# Side-chain swaps in an antibody Fv against a DUF255 domain-containing protein

A glutamate flanked by valine and leucine marks the binding site on the target, a DUF255 domain-containing protein from Campylobacterales. It lies in a long loop that meets both the heavy chain (HC) and light chain (LC) of an antibody Fv. All structures and binding effects here are computed, and none is measured.

Target sequence: MRLSFILMIFASLLFGEHIRWQSDFEKTLIEAKKEQKDILLLVLKRDCKDCKNIFRDIFTDKEVTKRVNDKYISIVVFFEAKDSYPVELFYTQQFPALFFVSRKDELFLNAPLFGAFTKESLLNSL

Starting design: VH: EVQLVQSGAEVKKPGASVKVSCKASGYILDSLFSHWVRQAPGQGLEWIGGIVLKYGRAKYRQKFQGRVTMTADTSTSTVYMELSSLRSEDTAVYYCARSQFLKYGGKPAIAIAVWGQGTLVTVSS VL: DVQVTQSPSSLSASVGDRVTITCRSSQSVDTATQQNTLSWYLHKPGKAPQLLIYEISKRASGVPDRFSGSGSGTDFTLTISSLQPEDFATYYCMQLDPHFATFGQGTKVEIK

The two are predicted to dock like this:
């Protein structure tokens, strides 16, 4: 993972009302069941400008953060780490990719979002 | 060079259950699906369901929901399919198969690419 | 449920013929994401199925270049440019999405 992505995630954690990005799929599923929330799964790729922009422009927004945290346990994964999550369930050739995942059966609650999606498109899917 | 070796042929009576095994040899990426596909005599290929070995998460075709259970043993790289309440129309060759990442001009792709030898299950009175 | 329909269900051809098989899916394939994708398989009695084409048009390793795949949206084609003796088999298209796989009914290619 590039240092700039690590710094971007860390900066999100420093701004108070923020999304707590998990990194372990099994722990995320356990937490989602425990808190009776579904899963917001974000797939990133290395060397992805839109991935960096999504964190900077969308996931720092207070309305987005509140709506996400109210409904979801959030996880971020990297496509290059193909053994760290059920990669085939969340397969894509466009990045970033955002999946709205049922804690019960891992089906999609809403259509996934791909690429440089907007704040408005995300809010409409929350 | 992944190889899938399935358990041997089975003869069952209607109402019984069958459990077919599929063991992978060689390196596998256990975050991808293992699939079960059958072919009844005179019929085409029919996908039954799949399971992600590492997570034990299964998906089934609706037709089989309630009669099929897929499980996985990561320590032996083995997946299992159990089909219950057998009927004569369940007579078929049952294949396990695996998704793999394939490369084409450096771009990754997923396809069901590796298949077991098949297991004949015969259901007869 | 995704439905995948092949045409024709069978055909007779001679060695050297050009053979075309079509596949229609009820669910469109998005080539940008490849969230769902279309593949082609060859199946002979007593043998396991063999992957020929994946992601619509990409040949699997070891597949001769007489096999080609094309199409977009819901309509797809497998073409065998010059049929060989070993190509007499049943051919299947299959749509793979994140949760399910769906085979077409198959197309049997028989010797004339």
């Amino acid at each position: 993972m590039r240092l700039s992505f690590i710094l971007m995630i860390f900066a999100s954690l420093l701004f108070g009302e923020h999304i707590r990005w998990q990194s372990d799929f099994e722990k995320t599923l356990i937490e989602a069941k425990k808190e009776q929330k579904d899963i917001l799964l974000l797939v990133l790729k290395r060397d992805c400008k839109d991935c960096k922009n999504i964190f900077r422009d969308i996931f720092t927004d207070k309305e987005v953060t509140k709506r996400v945290n109210d409904k979801y346990i959030s996880i971020v994964v990297f496509f290059e780490a193909k053994d760290s999550y059920p990669v085939e369930l969340f397969y894509t050739q466009q990045f970033p990719a955002l999946f709205f995942v049922s804690r019960k059966d891992e089906l999609f609650l809403n259509a996934p979002l791909f690429g440089a999606f907007t704040k408005e498109s995300l809010l409409n899917s929350l | 060079e992944v190889q899938l070796v399935q358990s041997g042929a089975e003869v069952k009576k209607p109402g019984a259950s069958v459990k077919v095994s599929c063991k992978a040899s060689g390196y596998i990426l256990d975050s991808l699906f293992s699939h079960w596909v059958r072919q009844a005599p005179g019929q085409g290929l029919e996908w039954i369901g799949g399971i992600v070995l590492k997570y034990g998460r299964a998906k089934y075709r609706q037709k089989f929901q309630g009669r099929v259970t897929m499980t996985a043993d990561t320590s032996t790289s083995t997946v299992y399919m159990e089909l219950s309440s057998l009927r004569s129309e369940d007579t078929a060759v049952y294949y396990c198969a695996r998704s793999q990442f394939l490369k084409y001009g450096g771009k990754p792709a997923i396809a069901i690419a590796v298949w077991g030898q098949g297991t004949l299950v015969t259901v007869s009175s | 449920d995704v439905q995948v329909t092949q045409s024709p269900s069978s055909l007779s051809a001679s060695v050297g013929d050009r053979v075309t098989i079509t596949c229609r899916s009820s669910q469109s394939v998005d080539t940008a994401t490849q969230q769902n994708t279309l593949s082609w398989y060859l199946h002979k009695p007593g043998k396991a199925p063999q992957l020929l084409i994946y992601e619509i048009s990409k040949r699997a390793s070891g597949v001769p270049d007489r096999f080609s795949g094309s199409g977009s949206g819901t309509d797809f084609t497998l073409t065998i440019s010059s049929l060989q003796p070993e190509d007499f088999a049943t051919y299947y298209c299959m749509q793979l999405d994140p949760h399910f796989a769906t085979f077409g009914q198959g197309t049997k290619v028989e010797i004339k």

Numbering is sequential along each chain. Binder residues are marked HC or LC, and unmarked residues belong to the target. Each round modifies the parent sequence, the best design up to that point.

## 1. LC His99Asn

LC His99 in CDR-L3 rests against target Leu89, Leu107 and Phe108 and hydrogen-bonds to the Glu106 backbone. After the swap to asparagine, the binder is predicted to bind more loosely, and the parent stands. Asparagine reaches only Leu107, suggesting that the ring is needed to span this patch.

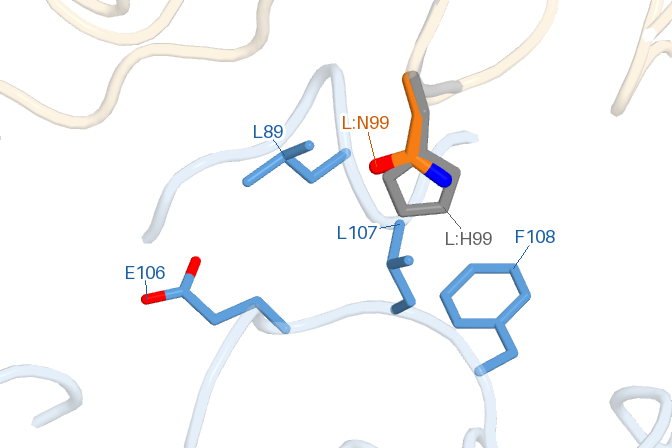
LC His99Asn, with the old side chain gray, the new one orange, and target Leu89, Glu106, Leu107 and Phe108 blue. Each close-up shows one of several predicted models, with close polar atoms joined by dashes; the description keeps to bonds found in a majority of the models.

## 2. LC Pro98Trp

Tryptophan replaces LC Pro98, which touches target Leu89 and Phe108. The predicted verdict is neutral, so proline stays. The indole extends to Phe90, Tyr91, Phe99, Pro112 and Phe114 and bonds to the Tyr91 backbone. LC Gln35 meanwhile loses its hold on Tyr91 and Phe99, so the larger residue may partly displace existing interactions.

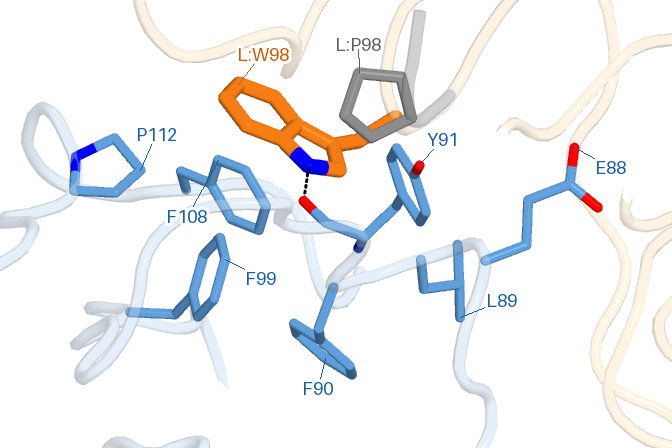
LC Pro98Trp with target Leu89, Phe90, Tyr91, Phe99, Phe108 and Pro112.

## 3. HC Phe33Asp

HC Phe33 in CDR-H1 covers target Glu88 and Leu89, and its backbone bonds to Glu88. The aspartate variant is modelled to bind far less tightly than the parent sequence and is dropped. No reliable binding geometry emerges. Losing the ring while placing a negative charge beside Glu88 is a plausible cause.

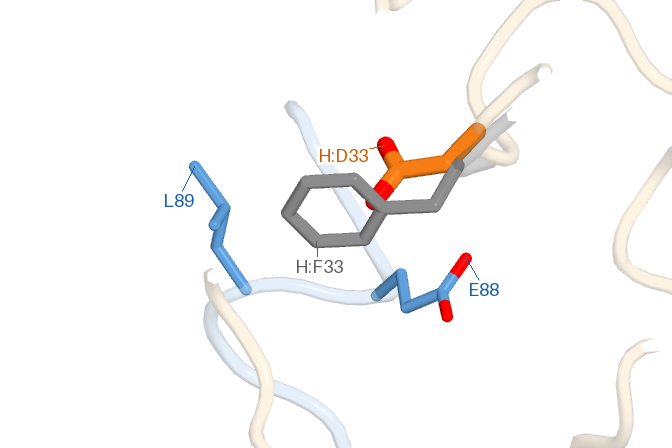
HC Phe33Asp with target Glu88 and Leu89.

## 4. HC Ser99Tyr

HC Ser99 in CDR-H3 hydrogen-bonds to target Glu88. Should it become tyrosine, recognition is expected to deteriorate, so serine is kept. Tyrosine leans against Glu88 without the bond, and HC Leu29 loses Lys82 and Asp83. New polar contacts elsewhere apparently fail to compensate.

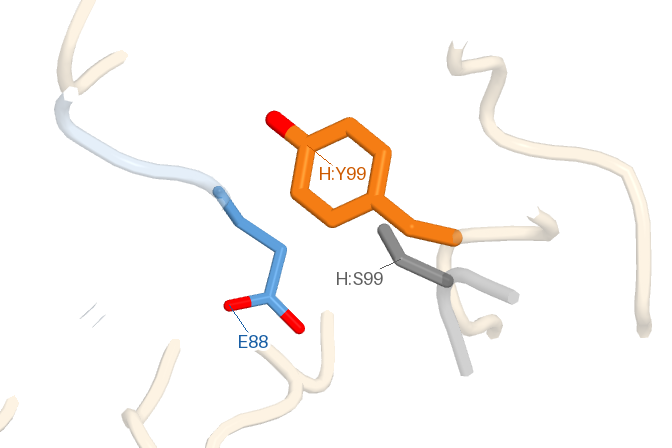
HC Ser99Tyr with target Glu88.

## 5. HC Tyr55Arg

HC Tyr55 in CDR-H2 contacts target Phe25, Glu26, Tyr85 and Pro86 and bonds to the backbones of Ser84 and Tyr85. Set against the parent sequence, the arginine variant shows inferior predicted binding and is discarded. Arginine forms salt bridges with Glu26 and Glu106, which probably do not repay the lost backbone bonds and packing against Phe25 and Tyr85.

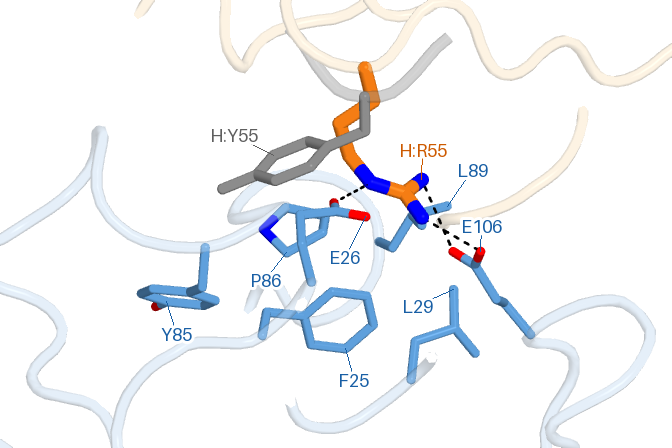
HC Tyr55Arg with target Phe25, Glu26, Tyr85, Pro86 and Glu106.

## 6. LC Gln34Gly

LC Gln34 in CDR-L1 lies against target Gln93. According to the model, the swap to glycine likely enhances binding, and it enters the parent sequence. Glycine only grazes Tyr91 and Gln93, but HC Lys107 now packs against and bonds to Gln93, and HC Lys59 gains a salt bridge with Glu106. Removing the side chain may let the surrounding loops settle more favorably.

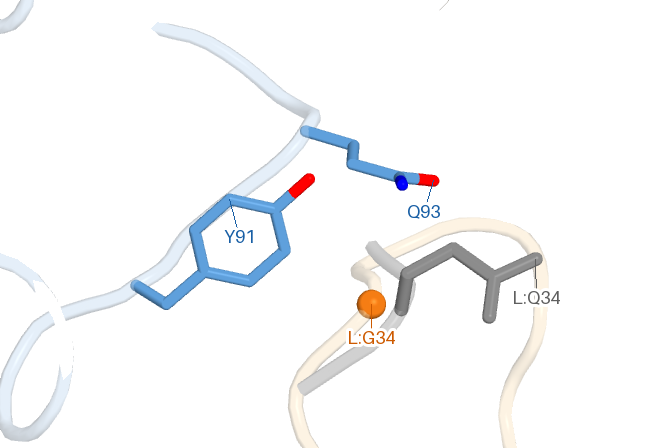
LC Gln34Gly with target Tyr91 and Gln93.

## 7. HC Ser99Ala

Alanine removes the hydroxyl from HC Ser99, a hydrogen-bond partner of target Glu88. After this swap, predicted binding is far looser, and serine remains. Alanine scarcely reaches Glu88, and HC Lys107 loses Gln93. Both a larger and a smaller replacement forfeit the bond to Glu88, which points to the value of a precisely placed hydroxyl.

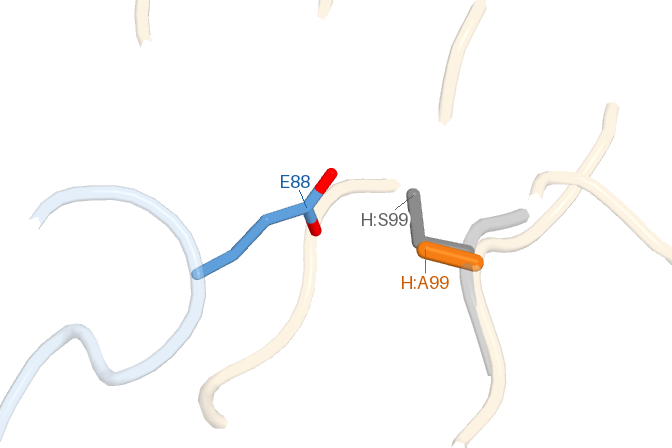
HC Ser99Ala with target Glu88.

## 8. HC Phe101Tyr/LC Gln35Ser/LC His99Trp

HC Phe101 sits among target Phe79, Lys82, Val87 and Tyr91. LC Gln35 bonds to the Tyr91 backbone and touches Phe99 and Phe114, while LC His99 meets Leu89, Glu106, Leu107 and Phe108. The computed verdict on the three swaps is a large loss, and none is kept. The variant cannot be placed on the target with confidence, so neither a contact nor a single swap can be blamed.

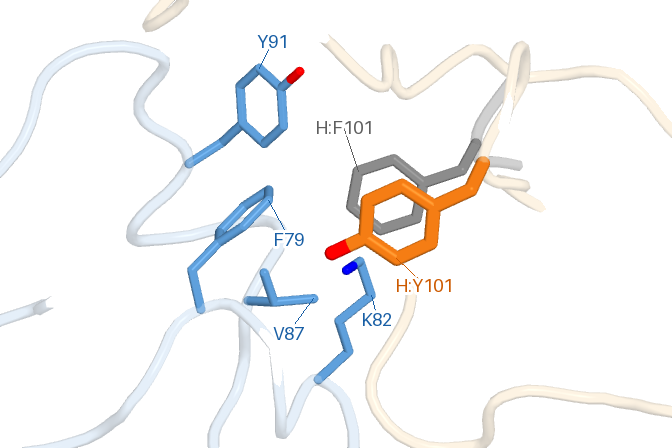
HC Phe101Tyr with target Phe79, Lys82, Val87 and Tyr91.

## 9. LC Glu55Asn

LC Glu55 in CDR-L2 hydrogen-bonds to target Gln93. The asparagine variant is predicted to bind about as tightly as the parent sequence, which is retained. Asparagine makes no lasting target contact, and HC Lys107 also releases Gln93, so these interactions seem to contribute little.

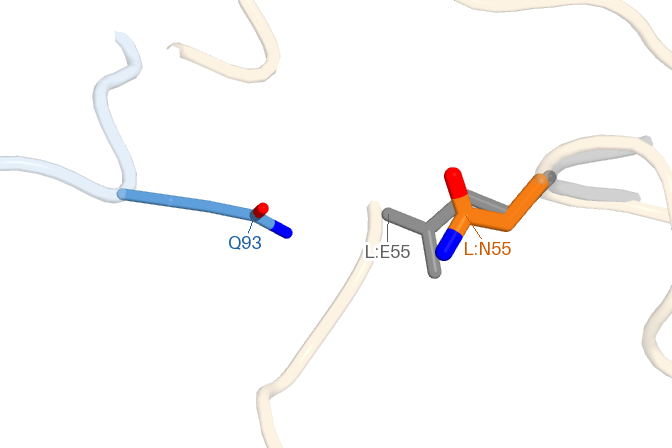
LC Glu55Asn with target Gln93.

## 10. HC Arg57Ile

HC Arg57 in CDR-H2 touches target Leu29 and forms a salt bridge with Glu106. With isoleucine in its place, recognition is expected to improve greatly, and the swap is carried forward. Isoleucine packs against Phe25 and Glu106. A compact hydrophobic group probably suits Phe25, and it also removes a positive charge that lies near target Lys33 in the starting design.

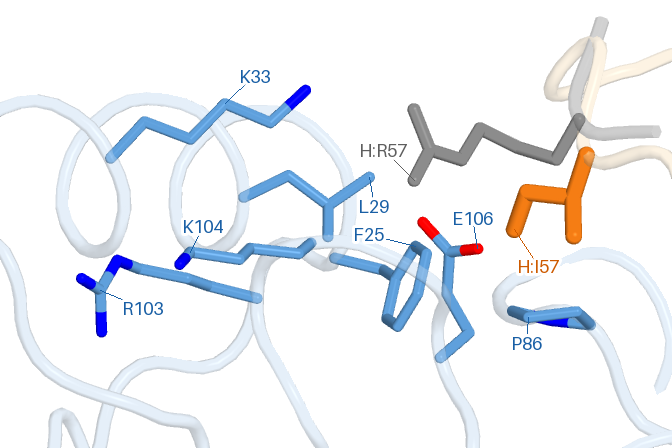
HC Arg57Ile with target Phe25, Leu29, Lys33 and Glu106.

## 11. HC Ser31Ile/HC Phe33Arg/LC Thr33His

HC Ser31 bonds to the target Lys82 backbone, and HC Phe33 covers Glu88 and Leu89. LC Thr33 pairs backbone to backbone with Gln93 and touches Phe114. Against the parent sequence, the triple variant's modelled binding is far inferior, and it is set aside.

Isoleucine trades the Lys82 bond for contact with Asp83 and Val87, arginine adds a salt bridge with Glu88, and histidine adds a bond to Gln94. However, HC Leu29 loses Lys82 and Asp83, and HC Leu32 loses Glu88. A disturbed CDR-H1 may be responsible, though no swap is isolated.

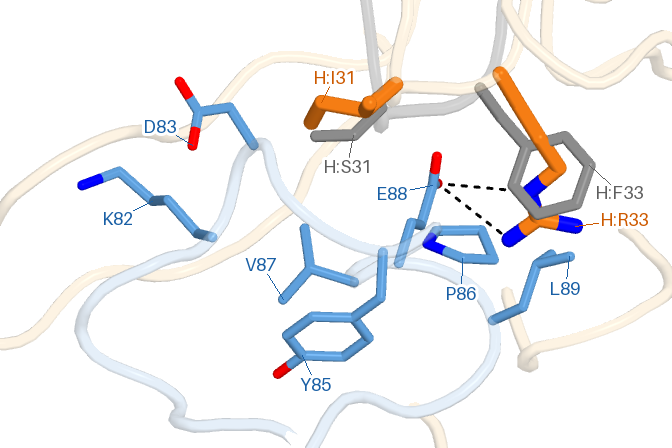
HC Ser31Ile/HC Phe33Arg with target Lys82, Asp83, Val87, Glu88 and Leu89.

## 12. HC Leu32Pro

HC Leu32 lies against target Val87 and Glu88. The model indicates that proline here likely diminishes binding sharply, so leucine stays. Proline only brushes Glu88, and HC Leu29 loses Lys82 and Asp83. Despite added packing around Leu89, the short, rigid residue probably leaves a gap and distorts CDR-H1.

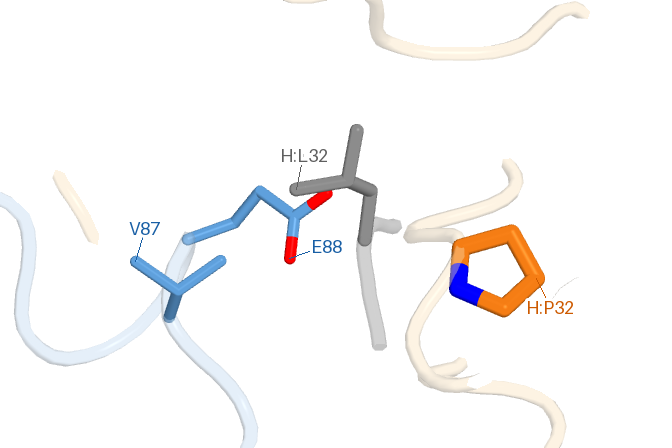
HC Leu32Pro with target Val87 and Glu88.

## 13. HC Ile110Tyr

HC Ile110 in CDR-H3 contacts target Glu88 and Tyr91. After the swap to tyrosine, the binder is computed to bind far more loosely, and the parent stands. Tyrosine keeps both partners, but HC Phe101 loses Phe79 and HC Leu29 loses Lys82. The bulkier ring may push neighboring residues out of position.

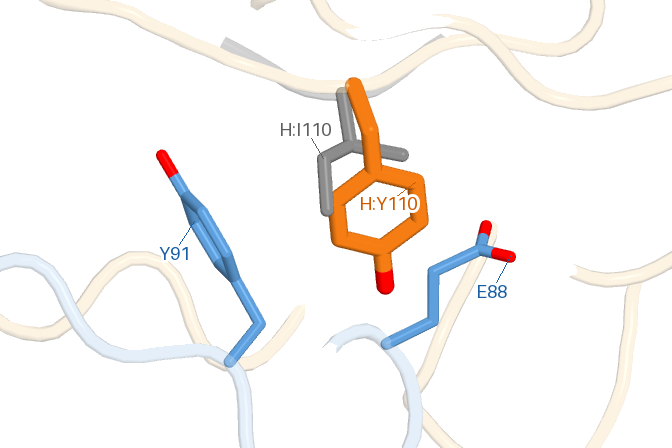
HC Ile110Tyr with target Glu88 and Tyr91.

## 14. HC Ser31Thr/HC Pro108Glu/HC Ala109Ile

HC Ser31 bonds to the target Lys82 backbone. HC Pro108 touches Phe79 and bonds through its backbone to Tyr91, which HC Ala109 only skims. The predicted verdict is a gain, and all three swaps join the parent sequence.

Threonine preserves the Lys82 bond, adds packing with Asp83 and Tyr85, and pairs its backbone with that of Val87. Glutamate exchanges the Phe79 contact for a salt bridge with Lys82 while keeping the Tyr91 bond. Isoleucine remains marginal. Closer engagement around Lys82 could explain the gain, but the credit belongs to the set.

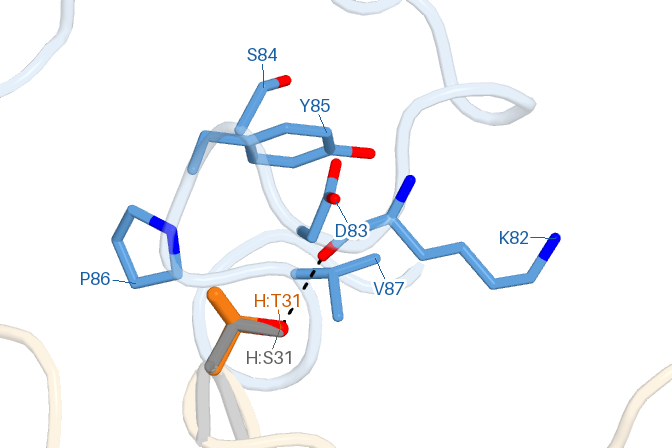
HC Ser31Thr with target Lys82, Asp83, Tyr85 and Val87.

## 15. LC Thr33Gly

LC Thr33 touches target Phe114 and shares a backbone bond with Gln93. The glycine variant is modelled to bind about as tightly as the parent sequence and is not adopted. The backbone bond survives, and LC Ala32 takes over the Phe114 contact, perhaps offsetting losses at Tyr91 and Phe108.

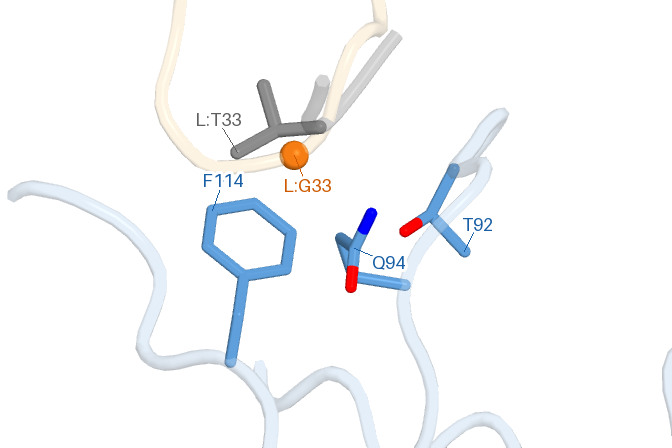
LC Thr33Gly with target Thr92, Gln94 and Phe114.

## 16. LC Thr33Lys

Lysine replaces the same LC Thr33 beside target Gln93 and Phe114. Recognition is expected to continue essentially unaltered, so threonine stays. Lysine keeps both contacts and also reaches Gln94. Tolerance of both glycine and lysine suggests that this position works mainly through its backbone.

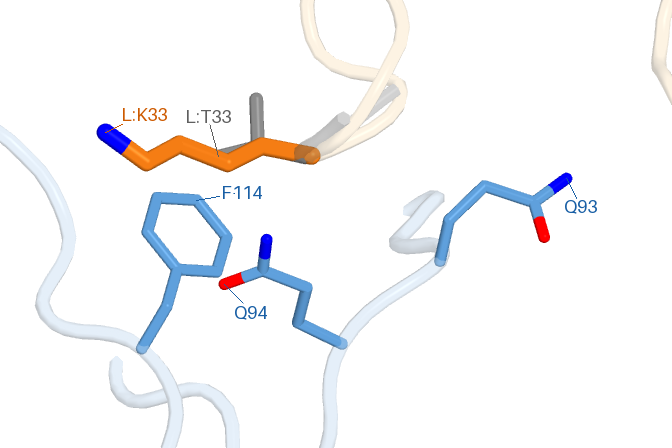
LC Thr33Lys with target Gln93, Gln94 and Phe114.

## 17. HC Tyr55Val/HC Ile109Tyr/LC Thr33Arg

HC Tyr55 spans target Phe25, Glu26 and Ser84 to Pro86. HC Ile109 lightly contacts Tyr91 and Gln93, and LC Thr33 meets Gln93 and Phe114. Set against the parent sequence, the triple variant is practically indistinguishable in predicted binding, and the parent is kept.

Valine retains Phe25, Glu26 and Pro86 but loses the bonds to Ser84 and Tyr85. The new tyrosine stays peripheral, and arginine adds contact with Gln94. Since HC Tyr55Arg loses Phe25 and fares worse, hydrophobic packing may matter more there than the bonds, although the accompanying swaps could mask a cost.

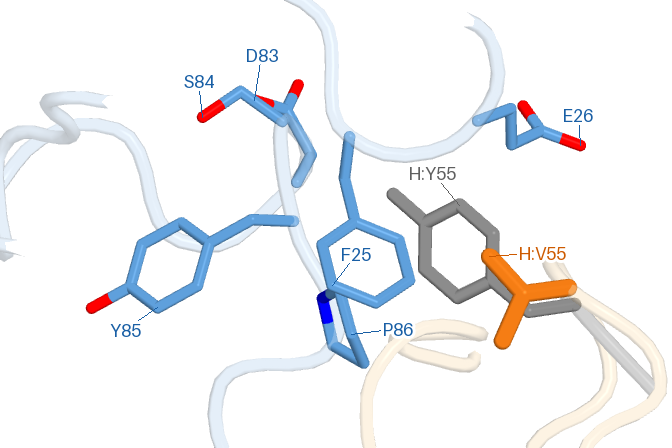
HC Tyr55Val with target Phe25, Glu26, Ser84, Tyr85 and Pro86.

## Final design

The best design carries LC Gln34Gly and HC Ser31Thr/Arg57Ile/Pro108Glu/Ala109Ile. It is predicted to bind far better than the start, with a confidently modelled interface.

Final sequence: VH: EVQLVQSGAEVKKPGASVKVSCKASGYILDTLFSHWVRQAPGQGLEWIGGIVLKYGIAKYRQKFQGRVTMTADTSTSTVYMELSSLRSEDTAVYYCARSQFLKYGGKEIIAIAVWGQGTLVTVSS VL: DVQVTQSPSSLSASVGDRVTITCRSSQSVDTATGQNTLSWYLHKPGKAPQLLIYEISKRASGVPDRFSGSGSGTDFTLTISSLQPEDFATYYCMQLDPHFATFGQGTKVEIK

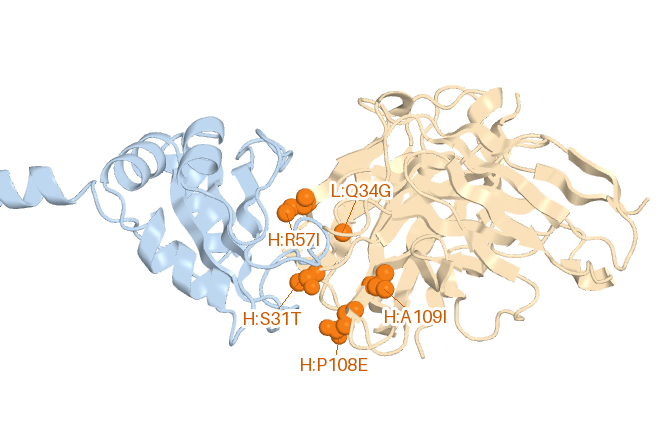
The final complex, with the target pale blue, the binder pale orange and side chains that differ from the start as orange spheres.

## What the target wants from a binder

The predictions favor a close, uncharged surround for target Glu88 and its hydrophobic neighbors: a small hydroxyl at HC 99, an aromatic ring at HC 33, and aliphatic side chains at HC 32 and HC 110. Alongside this core, they prefer histidine to asparagine at LC 99, hydrophobic contact with Phe25 from HC 55 and HC 57, and glycine at LC 34. HC Thr31, HC Glu108 and HC Ile109 are favored as a group, whereas LC 33, LC 55 and LC 98 tolerate the replacements tried.

The predictions argue against an acid at HC 33, proline at HC 32, extra bulk at HC 99 or HC 110, and loss of the serine bond to Glu88. They also give little support to trading hydrophobic packing at HC 55 or HC 57 for salt bridges, even with acidic target residues within reach.